Researcher: The target is an archaeal ribonuclease P protein, and the binder is a nanobody.

Target sequence: MPRSRSKKNRRKQRAHAHSAHLSSLLLDSSMPMAVRHNAARHLRKVSMRHRISLISSINHAICRNCQSALIPGKSSRVRIRSGIRCTTCLNCGHVRRFGSQSKSGGGYDF

Starting nanobody: QVQLQESGGGLVQAGGSLRLSCAASGSISFYFYNDWDRQAPGKQRELVATIDYDGGTAYADSVKGRFTISRDNAKNTVYLQMNSLKPEDTAVYYCNAGVFLRDGPVGKYWGQGTQVTVSS

Here is the predicted structure of the unmutated complex.
């Protein structure tokens, strides 16, 4: 087995590190909203460029329509309708339902 | 590994109160959310209360004004205060959480559930 297999992963490791950094900005309530929105938009770009799957909870914090950060109570509104979480993006109005197909009661998927 | 343990369920008369607790163990770096779901016999599990990573809360219409979700991050514990209980609140109540582990995977974790029975 070649010793250099770990070197092949450096490019992907840097992309994962960048994604981790952006995720930390997105979820940091001490950051200005502009920074959190930027982090959400860049997370989408990093994921697409490097074919990195974002974890479900991070994906659920990024608006699918306008890529704004979905921060409940600030840039999104969360309501429970018929036992299902409904998230509305306050920037563009896009509504997402979580768990409409889920057997676990409508929580976030990971 | 995170483990969630519910407590505080039991039998109570209509109009009474119970406080459910959900204690988490393990090395948690960050909560994405904490939820309380319930499932009555023969019914689908439903989300009744949620508290998100910035502390925002939401409730099902059937419990709004009677139930309050809260979180004590120092104790890694989530609570559901249930007031003015009705027989239709009878169900197994489950807590669940989405968490970051410091050096582990991100996951959705469920407790085993606690029975709440409200007699008329």
């Amino acid at each position: 087995m070649p010793r250099s297999r770990s070197k092949k992963n450096r490019r992907k490791q840097r992309a994962h590190a960048h994604s981790a950094h952006l995720s930390s900005l997105l979820l940091d309530s001490s950051m200005p909203m502009a920074v959190r929105h930027n982090a959400a938009r860049h997370l989408r770009k990093v994921s697409m460029r490097h074919r990195i799957s974002l974890i479900s909870s991070i994906n659920h914090a990024i608006c699918r329509n306008c890529q704004s950060a979905l921060i409940p109570g600030k840039s999104s509104r969360v309501r429970i309708r018929s036992g299902i979480r409904c998230t509305t993006c306050l920037n563009c109005g896009h509504v997402r339902r979580f768990g409409s197909q889920s057997k676990s009661g409508g929580g976030y998927d990971f | 590994q995170v483990q969630l343990q519910e407590s505080g369920g039991g039998l109570v008369q209509a109009g009474g109160s119970l406080r459910l607790s959900c204690a988490a163990s393990g090395s948690i770096s960050f909560y994405f959310y904490n939820d309380w779901d319930r499932q009555a016999p023969g019914k689908q599990r439903e989300l009744v209360a949620t508290i998100d990573y910035d502390g925002g809360t939401a409730y099902a219409d059937s419990v709004k004004g009677r139930f309050t979700i809260s979180r004590d991050n120092a104790k890694n514990t989530v609570y559901l205060q249930m007031n003015s209980l009705k027989p239709e609140d009878t169900a197994v109540y489950y807590c669940n959480a989405g968490v970051f582990l410091r050096d582990g995977p991100v996951g959705k974790y469920w407790g085993q559930g606690t029975q709440v029975t409200v007699s008329s």

Modeller: Every structure and every effect on binding here is computed, not measured in an experiment.

Researcher: Numbering sequentially along each chain, does D54F in CDR2 give stronger predicted binding than the starting design?

Modeller: No, predicted binding weakens. The nanobody's Asp54 forms salt bridges with the target's Arg36 and Lys74 and touches Ile71. With phenylalanine, the complex has no reliable arrangement, probably because a neutral ring cannot pair with those positive charges. The start remains the running best.

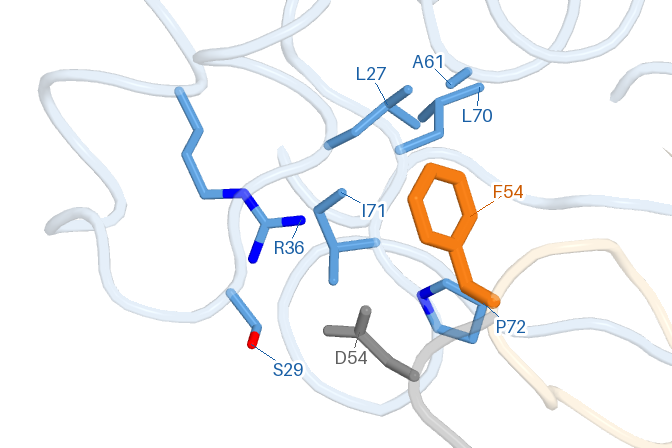
D54F near the target's Arg36 and Ile71, with the old side chain gray, the new one orange and target residues blue. The close-ups each come from a single predicted structure, whose polar contacts are dashed; only those that persist from model to model count as bonds in the text.

Researcher: With Y53L next door, is modelled binding tightened or loosened?

Modeller: Seemingly neither. Tyr53 lies against the target's Leu27 and Ile71, while leucine keeps only Leu27 as the pose shifts. A smaller hydrophobic side chain appears adequate, but the mutation is not kept.

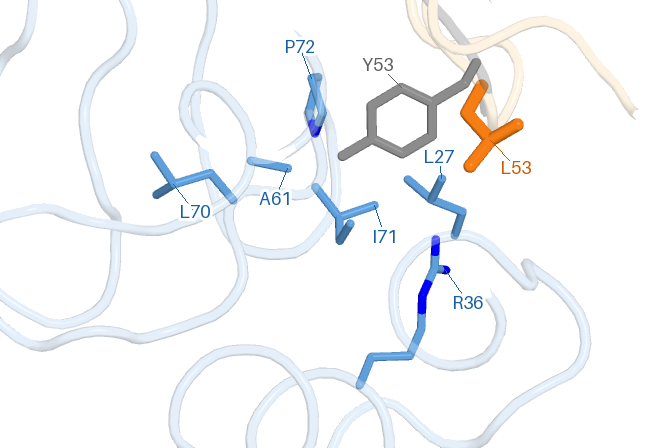
Y53L with the target's Leu27 and Ile71.

Researcher: Does Y59E, also in CDR2, sacrifice predicted binding strength?

Modeller: Yes, predicted strength is sacrificed. Tyr59 only grazes the target's Ile80, yet glutamate leaves the binding mode uncertain. So faint a contact doesn't explain the loss. Tyrosine stays.

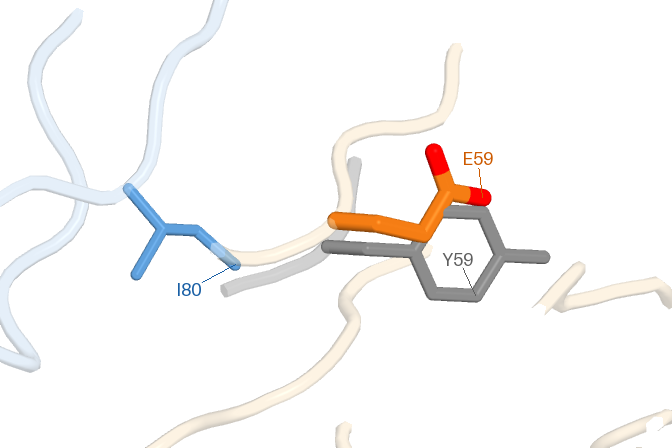
Y59E beside the target's Ile80.

Researcher: Is F30M+T50E expected to bind more strongly than the running best?

Modeller: No, modelled binding weakens. Phe30 in CDR1 rests on the target's Leu27, and Thr50 in CDR2 lies against its Arg85 and hydrogen-bonds to it. The double mutant has no dependable pose, and this round cannot divide the blame. Both mutations are dropped.

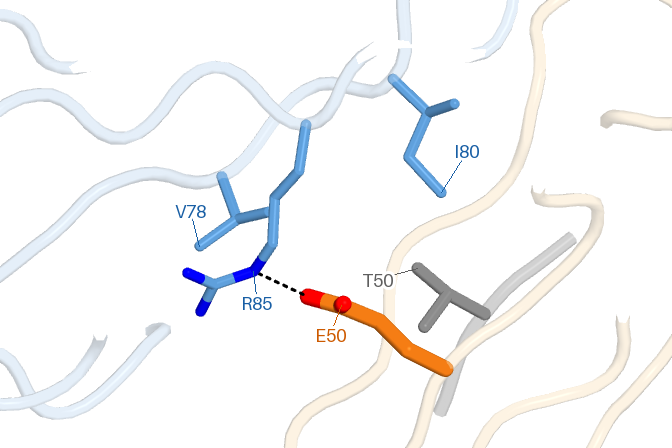
T50E with the target's Val78, Ile80 and Arg85.

Researcher: Does A58G in CDR2 tighten or loosen the predicted binding?

Modeller: It loosens it greatly, by the look of it. Ala58's methyl group sits against the target's Val78 and Ile80, both in strands, whereas the glycine variant cannot be placed with confidence. Removing that hydrophobic contact and freeing the backbone may both hurt. Alanine stays.

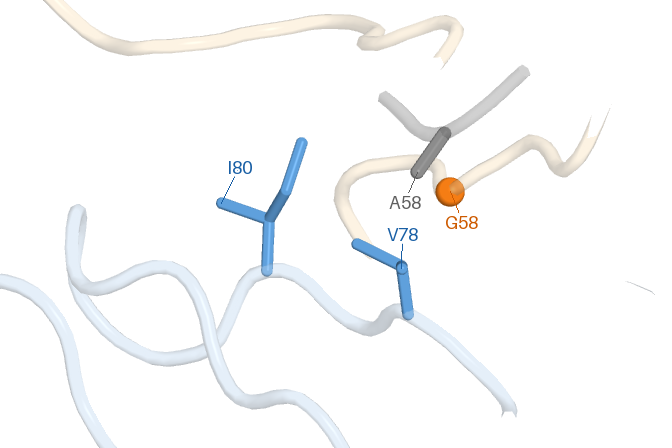
A58G facing the target's Val78 and Ile80.

Researcher: Back in CDR2's position 54, does D54E cost any computed strength?

Modeller: No, computed strength improves. The pose shifts, and glutamate keeps the salt bridge to the target's Arg36 while giving up Lys74 and Ile71. Fewer contacts don't explain a gain, though the longer acid may meet the arginine at a better angle. D54E enters the running best.

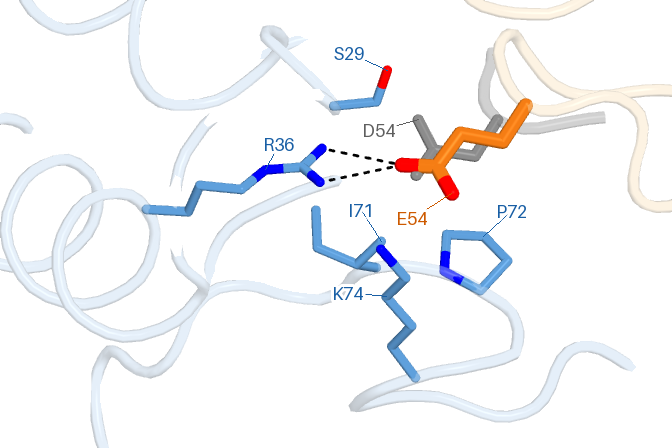
D54E with the target's Arg36, Ile71 and Lys74.

Researcher: Does Y53F+K108F bring stronger predicted binding than that running best?

Modeller: No; it is predicted to match it. Tyr53 now touches the target's Leu27 and hydrogen-bonds to Arg36, while Phe53 loses the bond and contacts Leu27, Ile71 and Pro72. In CDR3, Lys108 lies against the target's Tyr108, whereas Phe108 meets Ile55, Ser57 and His60. The pose shifts, and the nanobody's Phe100 reaches Leu27. Gains and losses may cancel, and neither mutation is kept.

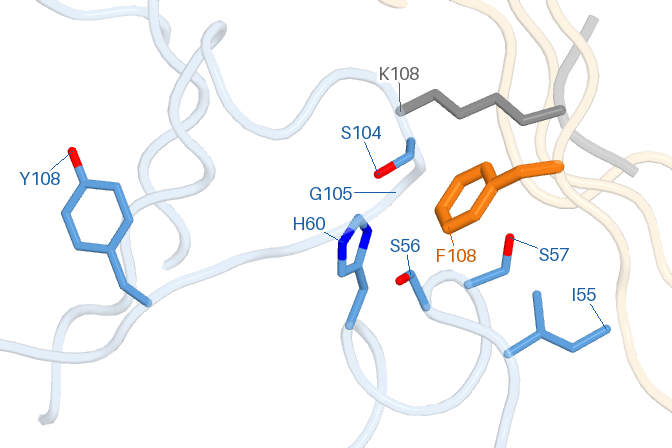
K108F with the target's Ile55, Ser57, His60 and Tyr108.

Researcher: With K108F alone, is modelled binding tighter or looser?

Modeller: Apparently neither. The ring trades lysine's contact with the target's Tyr108 for one with Ser56, and the backbone hydrogen-bonds to the target's Gly107. Its partners differ from the previous round, suggesting that no particular pocket holds it. Lysine stays.

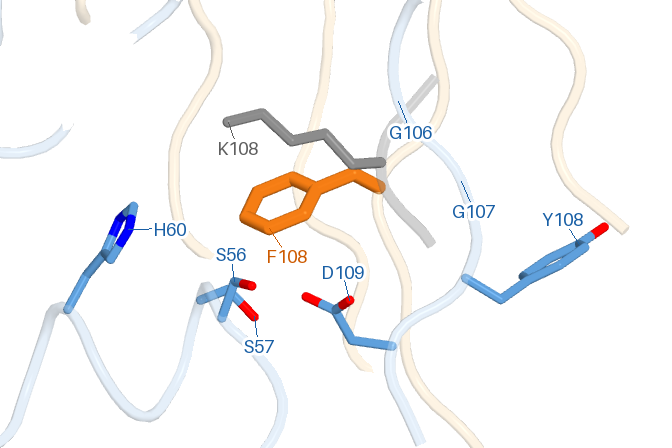
K108F near the target's Ser56, Gly107 and Tyr108.

Researcher: Does G98L in CDR3 give up predicted strength?

Modeller: No, predicted strength improves greatly. Gly98 hardly reaches the target's Ser57, but leucine nestles against Ser57 and His60 on a helix, plausibly filling an empty space. The pose shifts too: the nanobody's Phe32 moves from Ser57 to His60, and its Tyr33 gains Pro72 and Val78. Its Ala58 loses Val78, and its Lys108 loses Tyr108. G98L joins D54E in the running best.

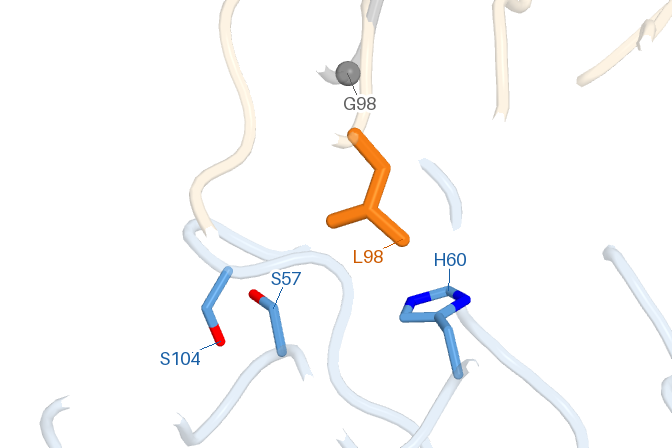
G98L with the target's Ser57 and His60.

Researcher: On that background, does Y53F alone strengthen computed binding?

Modeller: No; computed binding is about level. Removing the hydroxyl again costs the hydrogen bond to the target's Arg36, while the ring keeps Leu27 and adds Ile71 and Pro72. Elsewhere, the nanobody's Glu54 gains Ile71, Tyr33 and Ala58 lose hydrophobic contacts, and Lys64 nears the target's like-charged Arg81. The hydroxyl seems dispensable, but tyrosine stays.

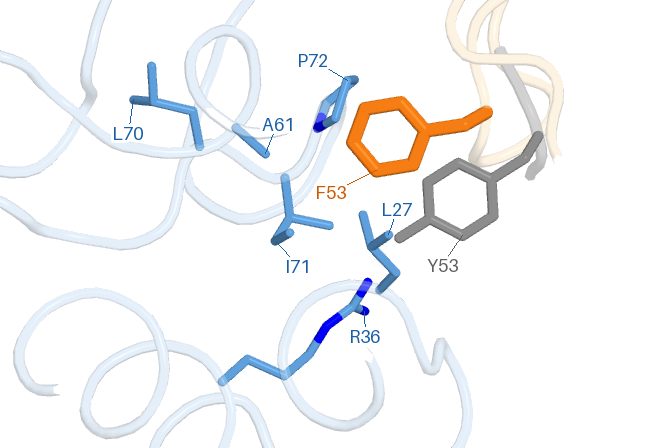
Y53F with the target's Leu27, Arg36, Ile71 and Pro72.

Researcher: With T50E by itself, is predicted binding tightened or loosened?

Modeller: Much loosened, it appears. Thr50 hydrogen-bonds to the target's Arg85, and with glutamate no trustworthy pose emerges. An acid might seem a natural partner for arginine, but the nanobody's Asp35 already pairs with it. A longer side chain with a second negative charge may not fit there. Threonine stays.

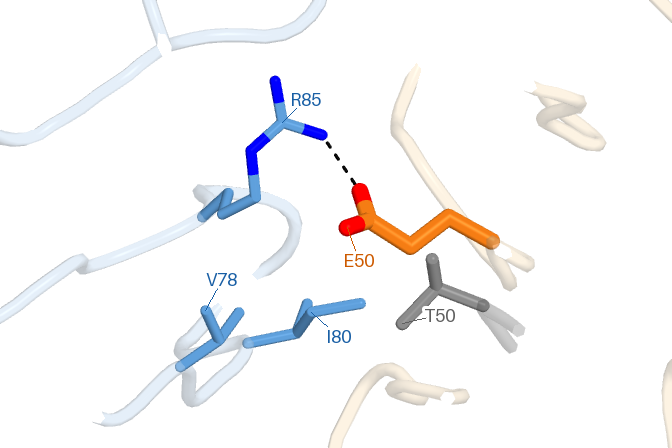
T50E beside the target's Arg85, Val78 and Ile80.

Researcher: Does F32Y+P105R, in CDR1 and CDR3, sacrifice modelled strength?

Modeller: No, modelled strength rises. Tyr32 keeps phenylalanine's contacts with the target's Leu27, His60, Ala61 and Pro72, and adds hydrogen bonds to the backbone of His60 and Leu70. Pro105 has no lasting contact, whereas arginine lies along the target's His16 and Ile52. The nanobody's Tyr33 also gains a hydrogen bond to His60 while leaving Pro72 and Val78. Neither mutation can be credited alone, and both enter the running best.

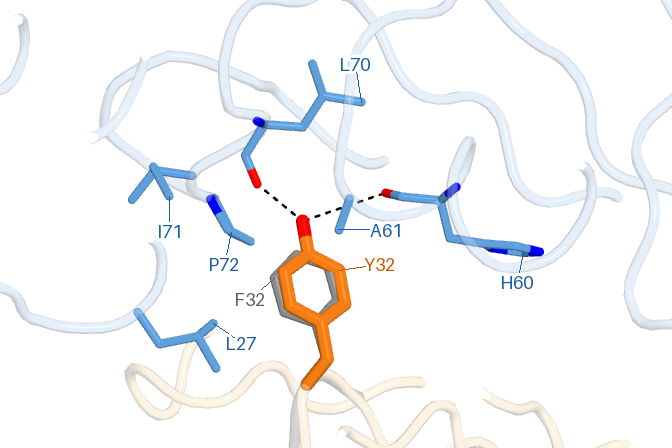
F32Y among the target's Leu27, His60, Ala61, Leu70 and Pro72.

Researcher: Does Y32L give stronger predicted binding than this running best?

Modeller: No, predicted binding weakens sharply. Leucine still touches the target's His60 and Ala61, but loses Leu27, Pro72 and both backbone hydrogen bonds. The neighbouring Tyr33 lets go of His60 as well. Hydrophobicity alone seems insufficient where tyrosine spans the site and anchors its tip. Tyr32 stays.

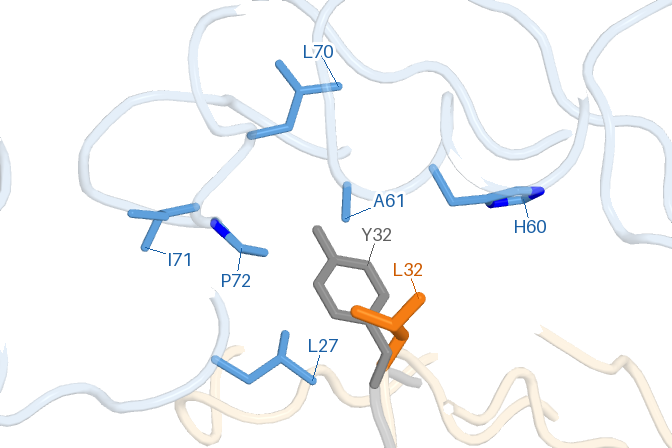
Y32L with the target's Leu27, His60, Ala61 and Pro72.

Researcher: With V106S in CDR3, does the modelled grip tighten or loosen?

Modeller: It loosens considerably in the model. Val106 rests against the target's Ser57 and Ile58, with a backbone hydrogen bond to Ser53. Serine replaces these with a hydrogen bond to Ser57. In the same loop, Phe100 loses the target's Leu26 and Ala61, and Asp103 loses its backbone bond to His16. Valine's branched, nonpolar side chain probably helps seat the whole loop, and it stays.

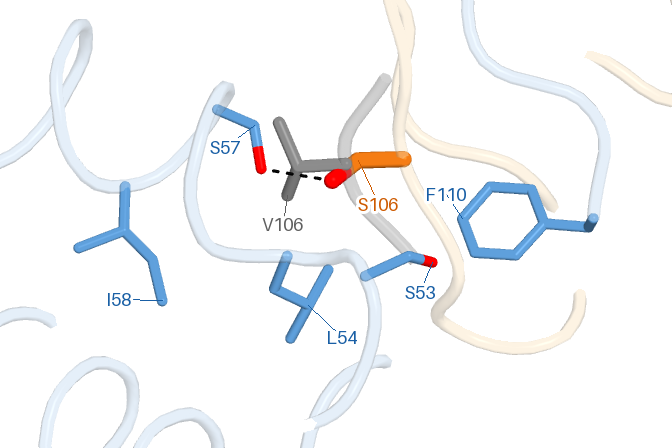
V106S with the target's Ser53, Ser57 and Ile58.

Researcher: Does Y32D in CDR1 sacrifice computed strength?

Modeller: Yes, computed strength falls steeply. Aspartate merely brushes the target's Leu27, losing tyrosine's other contacts and hydrogen bonds. The pose shifts, pulling the nanobody's Phe30 off Leu27 and Tyr33 off His60, and new contacts elsewhere don't compensate. A short, charged side chain likely suits neither the hydrophobic surface nor the backbone carbonyls there. The mutation is dropped.

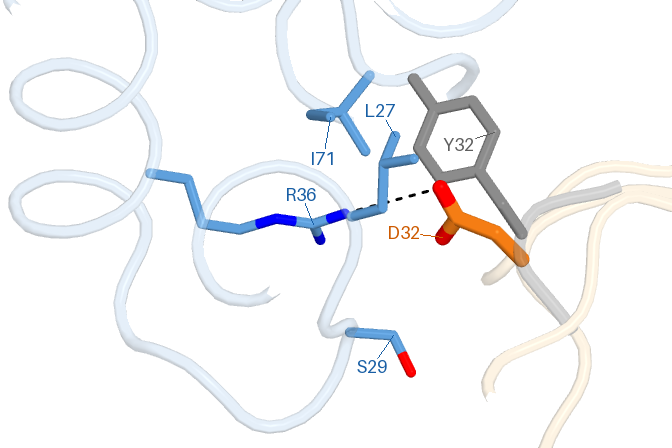
Y32D, with the old binder laid onto the new pose, near the target's Leu27, Ser29, Arg36 and Ile71.

Researcher: Does Y33F, the next CDR1 position, strengthen predicted binding?

Modeller: No, predicted binding is weaker. Phenylalanine keeps Tyr33's contacts with the target's His60 and Arg85 but cannot hydrogen-bond to His60. The nanobody's Asp37 and Asp103 also lose their bonds to Ser100 and His16. Unlike the hydroxyl at position 53, this one seems to help hold the interface in place, so tyrosine stays.

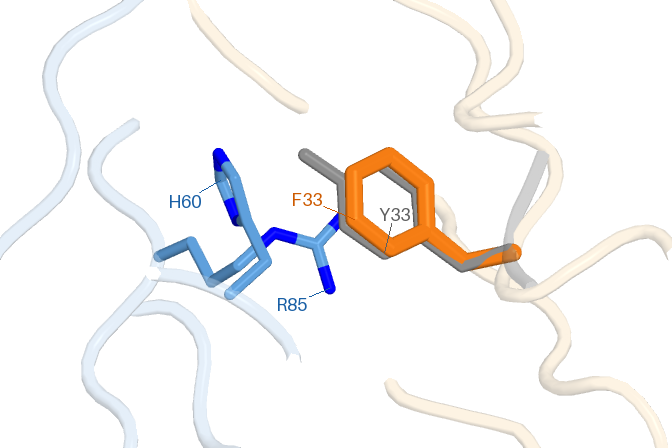
Y33F with the target's His60 and Arg85.

Researcher: With R105Y in CDR3, is binding expected to tighten or loosen?

Modeller: Neither, on the prediction. Arg105 touches the target's His16 and Ile52, while tyrosine touches Ile52 and Ser53, and the nanobody's Val106 loses Ser57. The positive charge appears unnecessary, with either large side chain able to cover Ile52. Arginine stays.

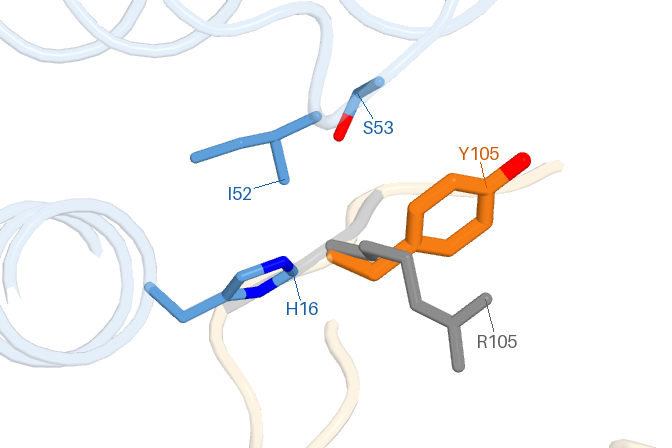
R105Y with the target's His16, Ile52 and Ser53.

Researcher: Which design comes out best overall?

Modeller: The one carrying F32Y+D54E+G98L+P105R. It has a confidently modelled interface and is predicted to bind far more strongly than the start.

Final nanobody: QVQLQESGGGLVQAGGSLRLSCAASGSISFYYYNDWDRQAPGKQRELVATIDYEGGTAYADSVKGRFTISRDNAKNTVYLQMNSLKPEDTAVYYCNALVFLRDGRVGKYWGQGTQVTVSS

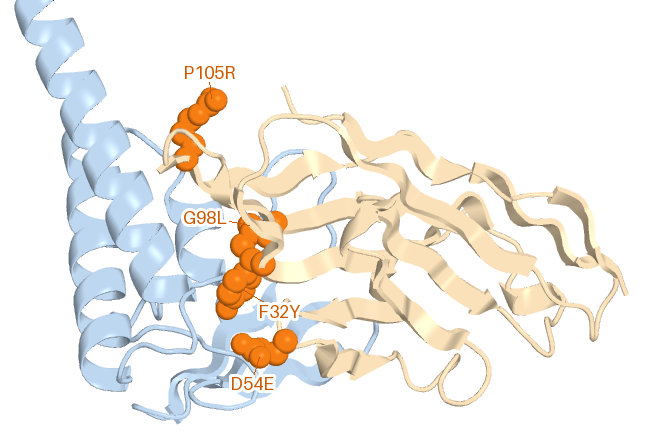
The final complex, with the target pale blue, the nanobody pale orange and the side chains that differ from the start as orange spheres.

Researcher: What does this target want from a binder?

Modeller: The predictions favor close coverage of the target's helical stretch from Ser57 to Ala61, together with Leu27. On the nanobody, that means Tyr32 spanning the site and bonding to target backbone, Tyr33 offering its hydroxyl to His60, and nonpolar Leu98 and Val106 against the helix. Phe30 and Phe100 also cover Leu27, though neither is mutated alone.

At the target's strands, they favor the nanobody's small Ala58 against Ile80 and neutral Thr50 beside the salt bridge from Asp35 to Arg85. Tyr59 is worth keeping despite its faint contact. Position 54 does best with glutamate, although it has no steady target contact in the final model. Positions 53, 105 and 108 tolerate the bulky replacements tried, without gain.

The predictions argue against leucine or aspartate at 32, removing the hydroxyl at 33, glutamate at 50 or 59, phenylalanine at 54, glycine at 58 or 98, and serine at 106.